Tuning a minibinder against a Campylobacter beta-barrel protein

The target is a TonB-dependent receptor-like beta-barrel domain-containing protein from Campylobacter.

Target sequence: MKNLTIADDIKLNDYLSVILSAARSNFENKNKQTGVKTYDESGTSYAASFIYRPVENVSLYFTYADSLQAGSSYTYERTNPRYGETVVLKPFRSKQYKIGAKARIEDIDLSAALFEIKRPIAYLGDNNEYSIQGEQVNRGMEFTAGGKITSDLSVMGGVALIQPKLKKQNKLMRRARS

Starting minibinder: EKFYLLFFFFVSKKKIDDKELKEAIKLFDKLFDSAKEDVPEEGYEKPFEKLKEFGIKNFKGPGSVPFFFKPFKLYSN

A model of the two together, with the target as the first chain:
Amino acid sequence: MKNLTIADDIKLNDYLSVILSAARSNFENKNKQTGVKTYDESGTSYAASFIYRPVENVSLYFTYADSLQAGSSYTYERTNPRYGETVVLKPFRSKQYKIGAKARIEDIDLSAALFEIKRPIAYLGDNNEYSIQGEQVNRGMEFTAGGKITSDLSVMGGVALIQPKLKKQNKLMRRARS
Amino acid sequence: EKFYLLFFFFVSKKKIDDKELKEAIKLFDKLFDSAKEDVPEEGYEKPFEKLKEFGIKNFKGPGSVPFFFKPFKLYSN
């Protein structure tokens, strides 16, 4: 995967700023024996953050960001009318919403946040098509720390508590509920 | 319902200049976010391995002590 990123920090006033960013990503996969590309797709992702700085060393923020990961390819099996066809999906786009706080204490940056991440899920559905037909939603909280404890001692790390939920579309389930 | 705990921590005695450390923290945040996205299933192991490689590459050396813990499952109720 190759990435190119552009970001801009826009100060609205002494307390408020907006950060906008865009990244272009290319996802490539090759058959190692032949050198033939088996996946070669690209896409652009965006992020926006709204930041309130009530005091010099504390920031409160809300962030929307999407990210790309390699899509998948699928070759239909004998039991499918499209037997032998290969479908190649575009890169999957995950979306994240985050609200949190950051504080700098001496040379250590600390953060705490609540987040929600939605990731598309592709599968062979009841319609005999391989496509994005569901999503996984991960909600939780995180805490991170990074910086220098002393001139010779550095730390970096985080902890997250995550509650995943899988959501799929299903025509049979919808009819059974009615 | 299922909950997962993702935990990653690095401690280094290696001298790291401030600019390099700042860039390393940005990369850590991106990798950590990727790992959160892929929990619980087949996806989280790959970003977790990248976090381990990142920690070993950037924090391992004379006097460096990396701490890595695999994500593990927690239950509520």
């Amino acid at each position: 995967m190759k990435n190119l990123t552009i970001a801009d920090d826009i100060k609205l006033n002494d307390y408020l700023s907006v950060i906008l960013s865009a990244a272009r990503s290319n996802f490539e996969n090759k058959n190692k024996q032949t050198g033939v590309k088996t996946y070669d797709e690209s896409g652009t992702s965006y992020a926006a953050s709204f930041i309130y700085r009530p005091v010099e060393n504390v920031s409160l923020y809300f962030t929307y960001a999407d990210s790309l990961q390699a899509g998948s390819s699928y070759t239909y099996e004998r039991t499918n009318p499209r037997y032998g066809e290969t479908v190649v999906l575009k890169p999957f786009r995950s979306k994240q919403y985050k609200i949190g706080a950051k504080a700098r204490i001496e040379d250590i940056d600390l953060s705490a946040a609540l987040f929600e991440i939605k990731r598309p899920i592709a599968y062979l559905g009841d319609n005999n098509e391989y496509s994005i037909q569901g999503e996984q939603v991960n909600r939780g909280m995180e805490f991170t720390a990074g910086g220098k404890i002393t001139s010779d001692l550095s730390v970096m790390g985080g902890v997250a508590l995550i509650q995943p939920k899988l959501k799929k579309q299903n025509k049979l389930m919808r009819r059974a509920r009615s | 319902e299922k909950f997962y705990l993702l935990f990653f921590f690095f401690v280094s005695k290696k001298k790291i200049d401030d600019k390099e450390l700042k860039e390393a923290i940005k990369l850590f945040d991106k990798l950590f976010d990727s790992a959160k996205e892929d929990v619980p299933e087949e996806g989280y192991e790959k970003p977790f391995e990248k976090l381990k490689e990142f920690g070993i590459k950037n924090f391992k050396g004379p006097g460096s002590v990396p701490f890595f813990f695999k994500p593990f499952k927690l239950y509520s109720n």

All structures and binding effects here are model predictions, not experimental findings.

Step 1 makes two mutations in the binder's first helix, A24L and K36I. Ala24 only grazes the target's Met156. Lys36 lies against the target's Phe115, Ile117, Ala160 and Ile162, hydrogen-bonds to Gln96 and forms a salt bridge with Glu142, but also sits near the positive Lys98. The variant is predicted to bind more strongly, and it becomes the best design so far. Ile36 keeps most of the hydrophobic contacts without the charge, while Leu24 still hardly reaches Met156. Position 36 is the likelier source of the gain, though the two are not tested separately.

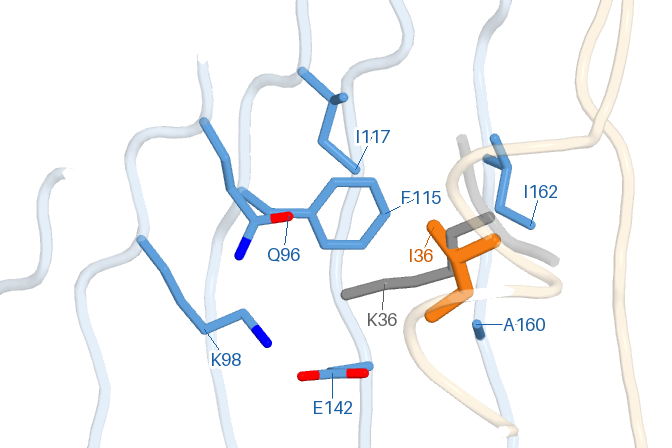
K36I near the target's Lys98, Phe115, Glu142 and Ile162, with the old side chain gray, the new one orange and target residues blue. In every panel, a dashed line is a polar contact in that particular model; some don't hold up in repeat predictions, and the text doesn't count them.

Step 2 tries I25F and F32L in the same helix. Ile25 rests on the target's Gly146 and Met156, and Phe32 covers Thr144, Gly158, Val159 and Ala160. The predicted verdict on binding is neutral, so neither mutation is kept. Phe25 reaches further, adding the target's Asp109, Thr144 and Ala145, whereas Leu32 loses its hold on the patch beneath it. A gain and a loss may be cancelling.

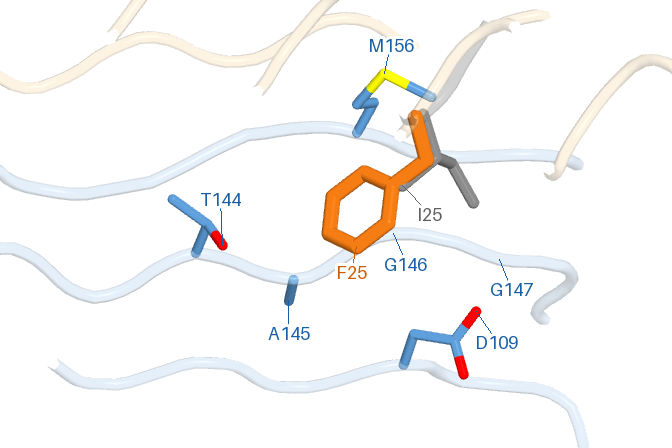
I25F beside the target's Asp109, Thr144, Gly146 and Met156.

Step 3 is F9L, in the binder's first strand, where Phe9 lies over the target's Gly157 and Gly158. Predicted affinity comes out flat, and Phe9 stays. Leucine only brushes this stretch, which suggests that the ring's contacts add little.

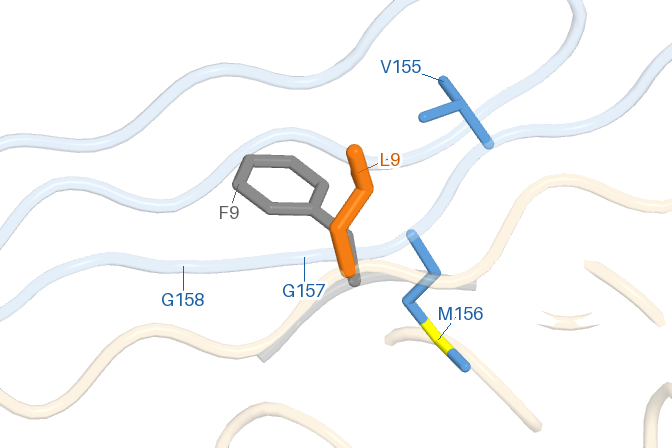
F9L next to target residues Val155 through Gly158.

Step 4 pairs K14R with F32T. Lys14, in a binder loop, skims the target's Asp152 and Ser154, while Phe32 covers the patch around Gly158 and Ala160. The modelled effect is to reduce binding sharply, and both mutations are dropped. Arg14 is as peripheral as the lysine was, but Thr32 gives up all the ring's close contacts. Glycine and alanine leave room that a large side chain can fill, so the small, polar threonine is the main suspect.

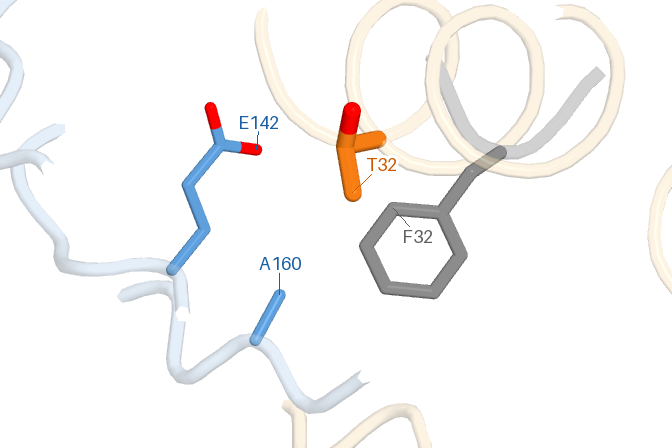
F32T with the target's Glu142 and Ala160, the old binder laid onto the new pose.

Step 5 is I36E. Ile36 nestles among the target's Phe115, Glu142, Ala160 and Ile162. In the model, the variant engages the target less strongly than the best design so far, so isoleucine stays. Glu36 loses Ala160 and brings a negative charge close to Glu142. Repulsion and a charge in greasy surroundings probably both count against it.

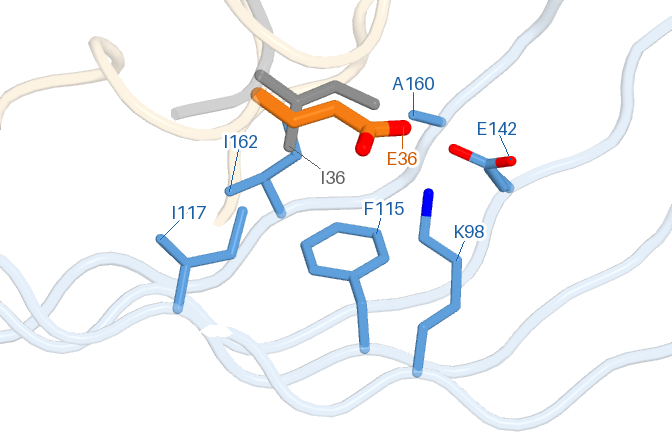
I36E among the target's Phe115, Glu142, Ala160 and Ile162.

Step 6 combines F28T and E37N in the first helix. Phe28 lies across the target's Thr144, Met156 and Gly157, and Glu37 hydrogen-bonds to Ser94 and touches Ile117. This variant is expected to bind less strongly and is set aside. Thr28 scarcely reaches Met156, while Asn37 leaves Ile117 and bonds to the target's Gln96 in place of Ser94. Losing the ring is a plausible cause, but either mutation could contribute.

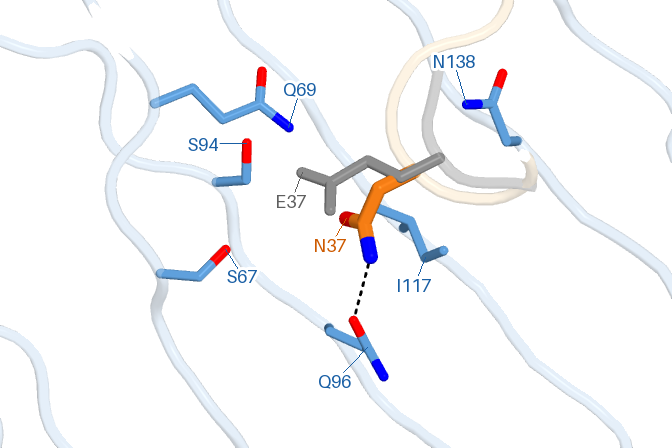
E37N near the target's Ser94, Gln96, Ile117 and Asn138.

Step 7 brings E1K and D29E. Glu1, at the tip of the first strand, hydrogen-bonds to the target's Gln163 and pairs with Lys165. Asp29, in the first helix, just brushes the target's Thr144. The computed verdict is neutral, and the best design so far stands. Lys1 gives up both polar interactions, and Glu29 makes only glancing contact. A salt bridge at a chain end may be worth little, since water competes for both charges.

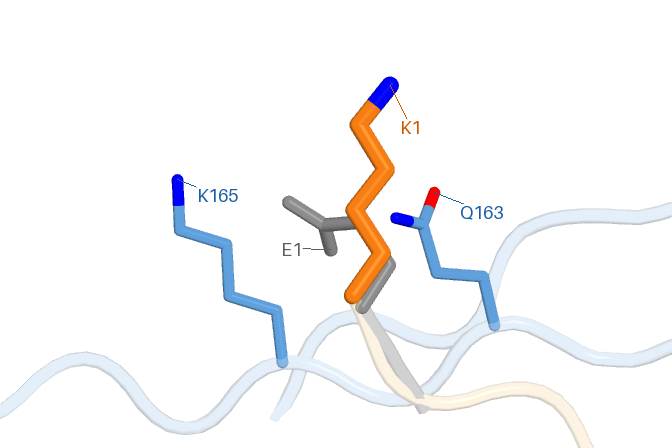
E1K beside the target's Gln163 and Lys165.

Step 8 is L6M. Leu6 pairs with the target's Ala160 through the backbone, strand to strand. The affinity prediction is essentially unchanged, so leucine remains. Met6 keeps that hydrogen bond and adds a side-chain contact with Ala160. The backbone pairing, which either residue can supply, seems to be what counts.

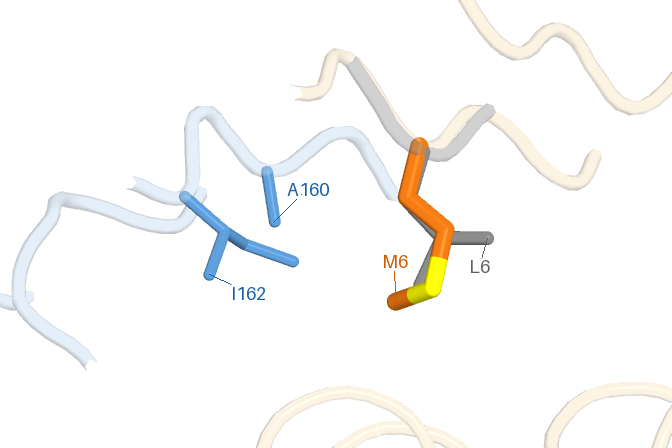
L6M alongside the target's Ala160 and Ile162.

Step 9 tries I36P with F59Y. Ile36 occupies the site by the target's Phe115 and Ile162, and Phe59, in the binder's second helix, leans on Met156. The expected effect is to weaken binding greatly, and neither is carried forward. Pro36 touches the target's Ile117 but loses Glu142 and Ala160, and Tyr59 has no lasting contact with the target. Proline lacks the backbone hydrogen that a helix uses for bonding, so local strain may add to the cost of these lost contacts.

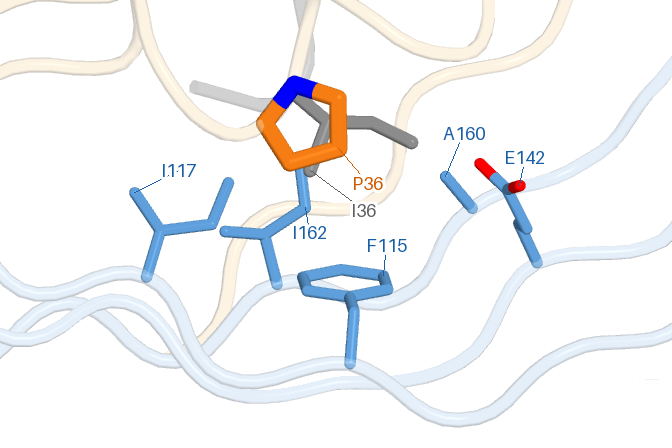
I36P among the target's Phe115, Ile117, Glu142, Ala160 and Ile162.

Step 10 is I25K, replacing the isoleucine that rests on the target's Gly146 and Met156. The variant is predicted to engage the target more strongly, and it becomes the best design so far. Lys25 keeps both contacts, extends to the target's Asp109, Thr144 and Ala145, and hydrogen-bonds to Thr144. Lysine probably suits this spot because its long carbon chain can lie along the surface while its amine finds polar partners. Phe25 reached the same residues without the hydrogen bond, though F32L clouds that comparison.

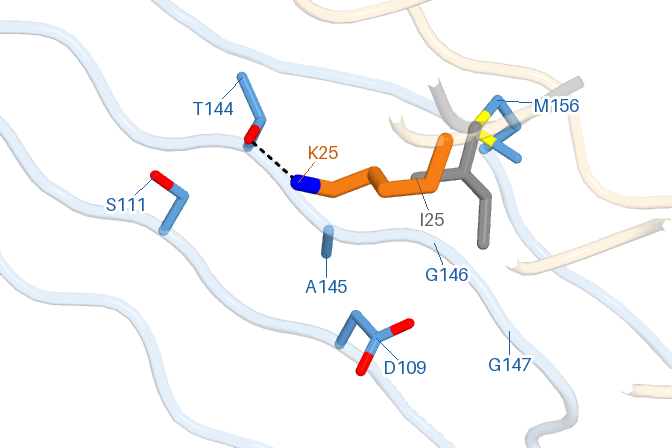
I25K with the target's Asp109, Thr144, Ala145, Gly146 and Met156.

Step 11 is K2Y, near the start of the first strand. Lys2 makes only faint contact with the target's Ile162, Gln163 and Pro164. The variant is predicted to bind more tightly and takes over as the best design so far. Tyr2 settles against Pro164, and the binder's Tyr4 gains contact with Ile162, although a few contacts elsewhere fade. Aromatic rings stack well on proline, which likely explains the gain.

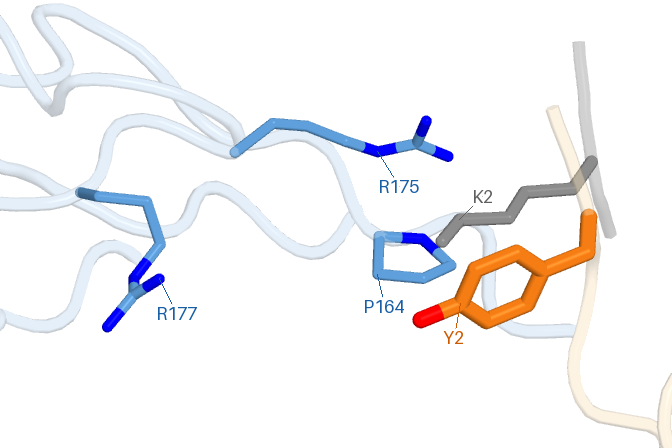
K2Y near the target's Pro164, Arg175 and Arg177.

Step 12 is L74V, in the binder's third strand, where Leu74 grazes the target's Leu161. The modelled verdict is neutral, and the mutation is not kept. The shorter valine makes no consistent target contact, but there was apparently little to lose.

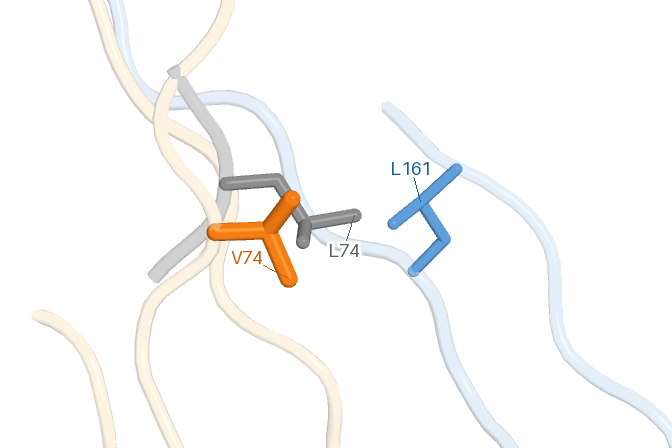
L74V near the target's Leu161.

Step 13 joins E37L and F54L. In the best design so far, Glu37 only skirts the target's Ser67, Gln69, Gln96 and Ile117, and Phe54, in the second helix, brushes Met156. Predicted affinity falls steeply, so both are rejected. Leu37 gains contact with Ile117, while Leu54 drifts clear of the target. These small shifts do not explain so large a drop. Leucine may fit poorly in the polar surroundings of position 37, or Phe54 may support the binder's own fold.

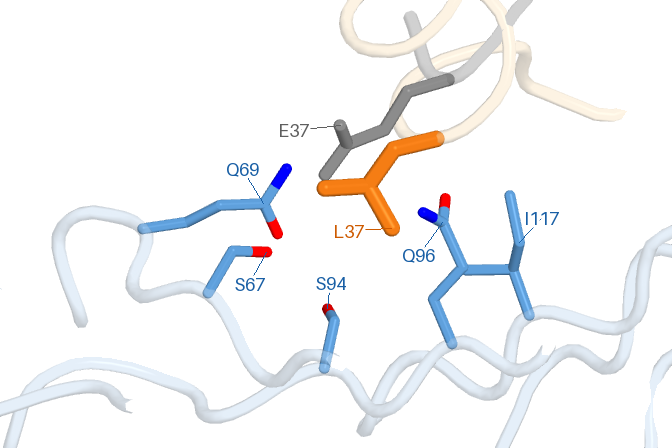
E37L near the target's Ser67, Gln69, Gln96 and Ile117.

Step 14 is P40S. Pro40, in the first helix, sits against the target's Asn138. The computed effect is to reduce binding, and proline stays. Ser40 leaves Asn138 and only skims Arg119 and Gln136, and the binder's Glu41 loses its salt bridge to the target's Arg119. The rigid proline may hold this part of the binder in position.

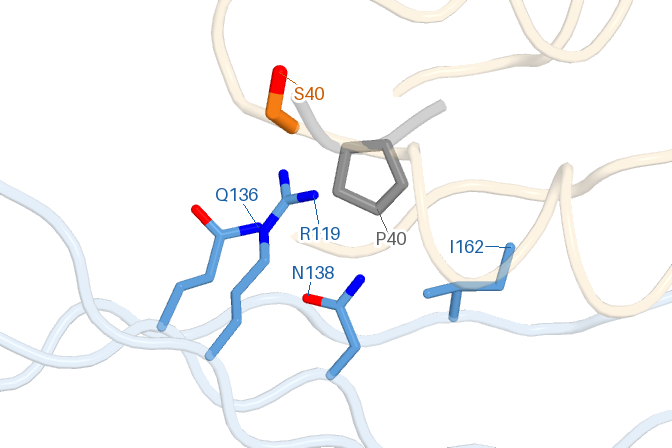
P40S with the target's Arg119, Gln136, Asn138 and Ile162.

Step 15 is Y4H, in the first strand. Tyr4 pairs with the backbone of the target's Ile162 and lays its side chain against Ile162 and Pro164. In the model, the variant engages the target less strongly, and it is discarded. His4 keeps the backbone bond and Pro164 but loses the side-chain contact with Ile162. A smaller, more polar ring probably covers this hydrophobic spot less well.

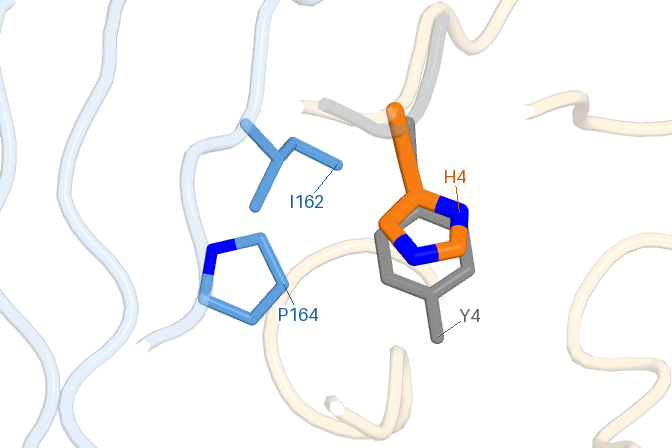
Y4H beside the target's Ile162 and Pro164.

Step 16 tries F8R and F28W. Phe8 pairs with the backbone of the target's Gly158, and Phe28 now spans Thr144, Met156, Gly157 and Gly158. The variant is expected to bind far less strongly, and neither mutation is kept. Arg8 preserves the backbone bond and touches Gly158, but Trp28 holds on to Met156 alone. Tryptophan may be too bulky to lie as phenylalanine does, and arginine may be unwelcome in a hydrophobic strand. The two effects cannot be separated.

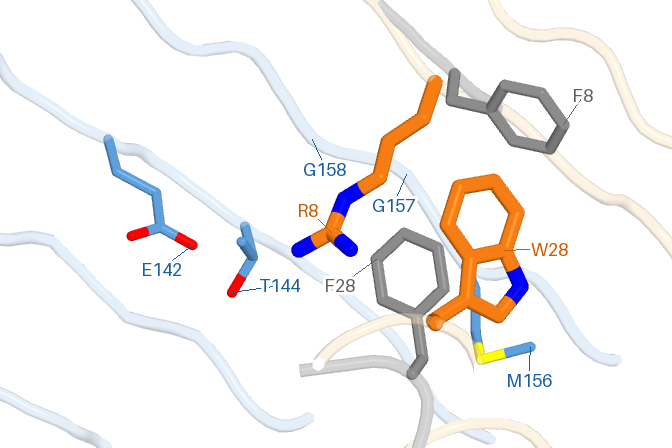
F8R and F28W with the target's Thr144, Met156, Gly157 and Gly158.

The best design overall comes from step 11 and carries K2Y, A24L, I25K and K36I. It is predicted to bind far better than the starting design, and the model is confident in its interface.

Final minibinder: EYFYLLFFFFVSKKKIDDKELKELKKLFDKLFDSAIEDVPEEGYEKPFEKLKEFGIKNFKGPGSVPFFFKPFKLYSN

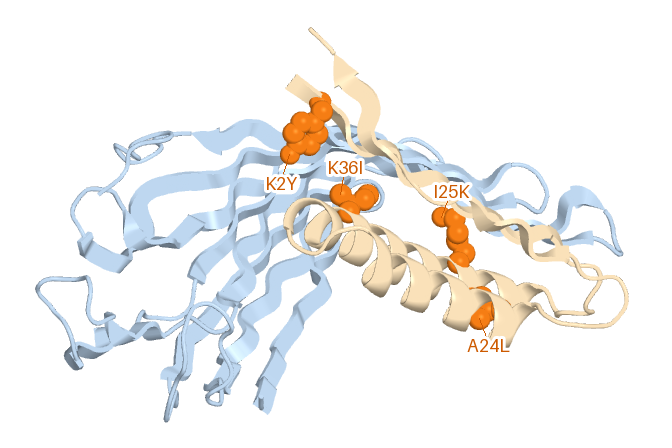
The whole final complex, with the target pale blue, the binder pale orange and side chains that differ from the start as orange spheres.

The predictions favor a binder that pairs one strand with the target's strand from Ser154 to Ile162, using the backbone at binder positions 4, 6, 8, 10 and 12, and lays a helix over the neighboring surface. On the strand, they favor tyrosines at 2 and 4 to cover the target's Pro164 and Ile162. On the helix, they favor a long side chain with a polar tip at 25, an uncharged hydrophobic one such as isoleucine at 36, and proline at 40. Phenylalanines at 28 and 32 look well suited to the glycine-rich patch, though that evidence comes from paired mutations.

Binder positions 1, 6, 9 and 74 appear tolerant of the swaps tried. The predictions argue against a negative charge at 36 beside the target's Glu142, histidine at 4 and serine at 40. More tentatively, they also disfavor proline at 36, threonine at 28 or 32, tryptophan at 28, and the combination of leucines at 37 and 54.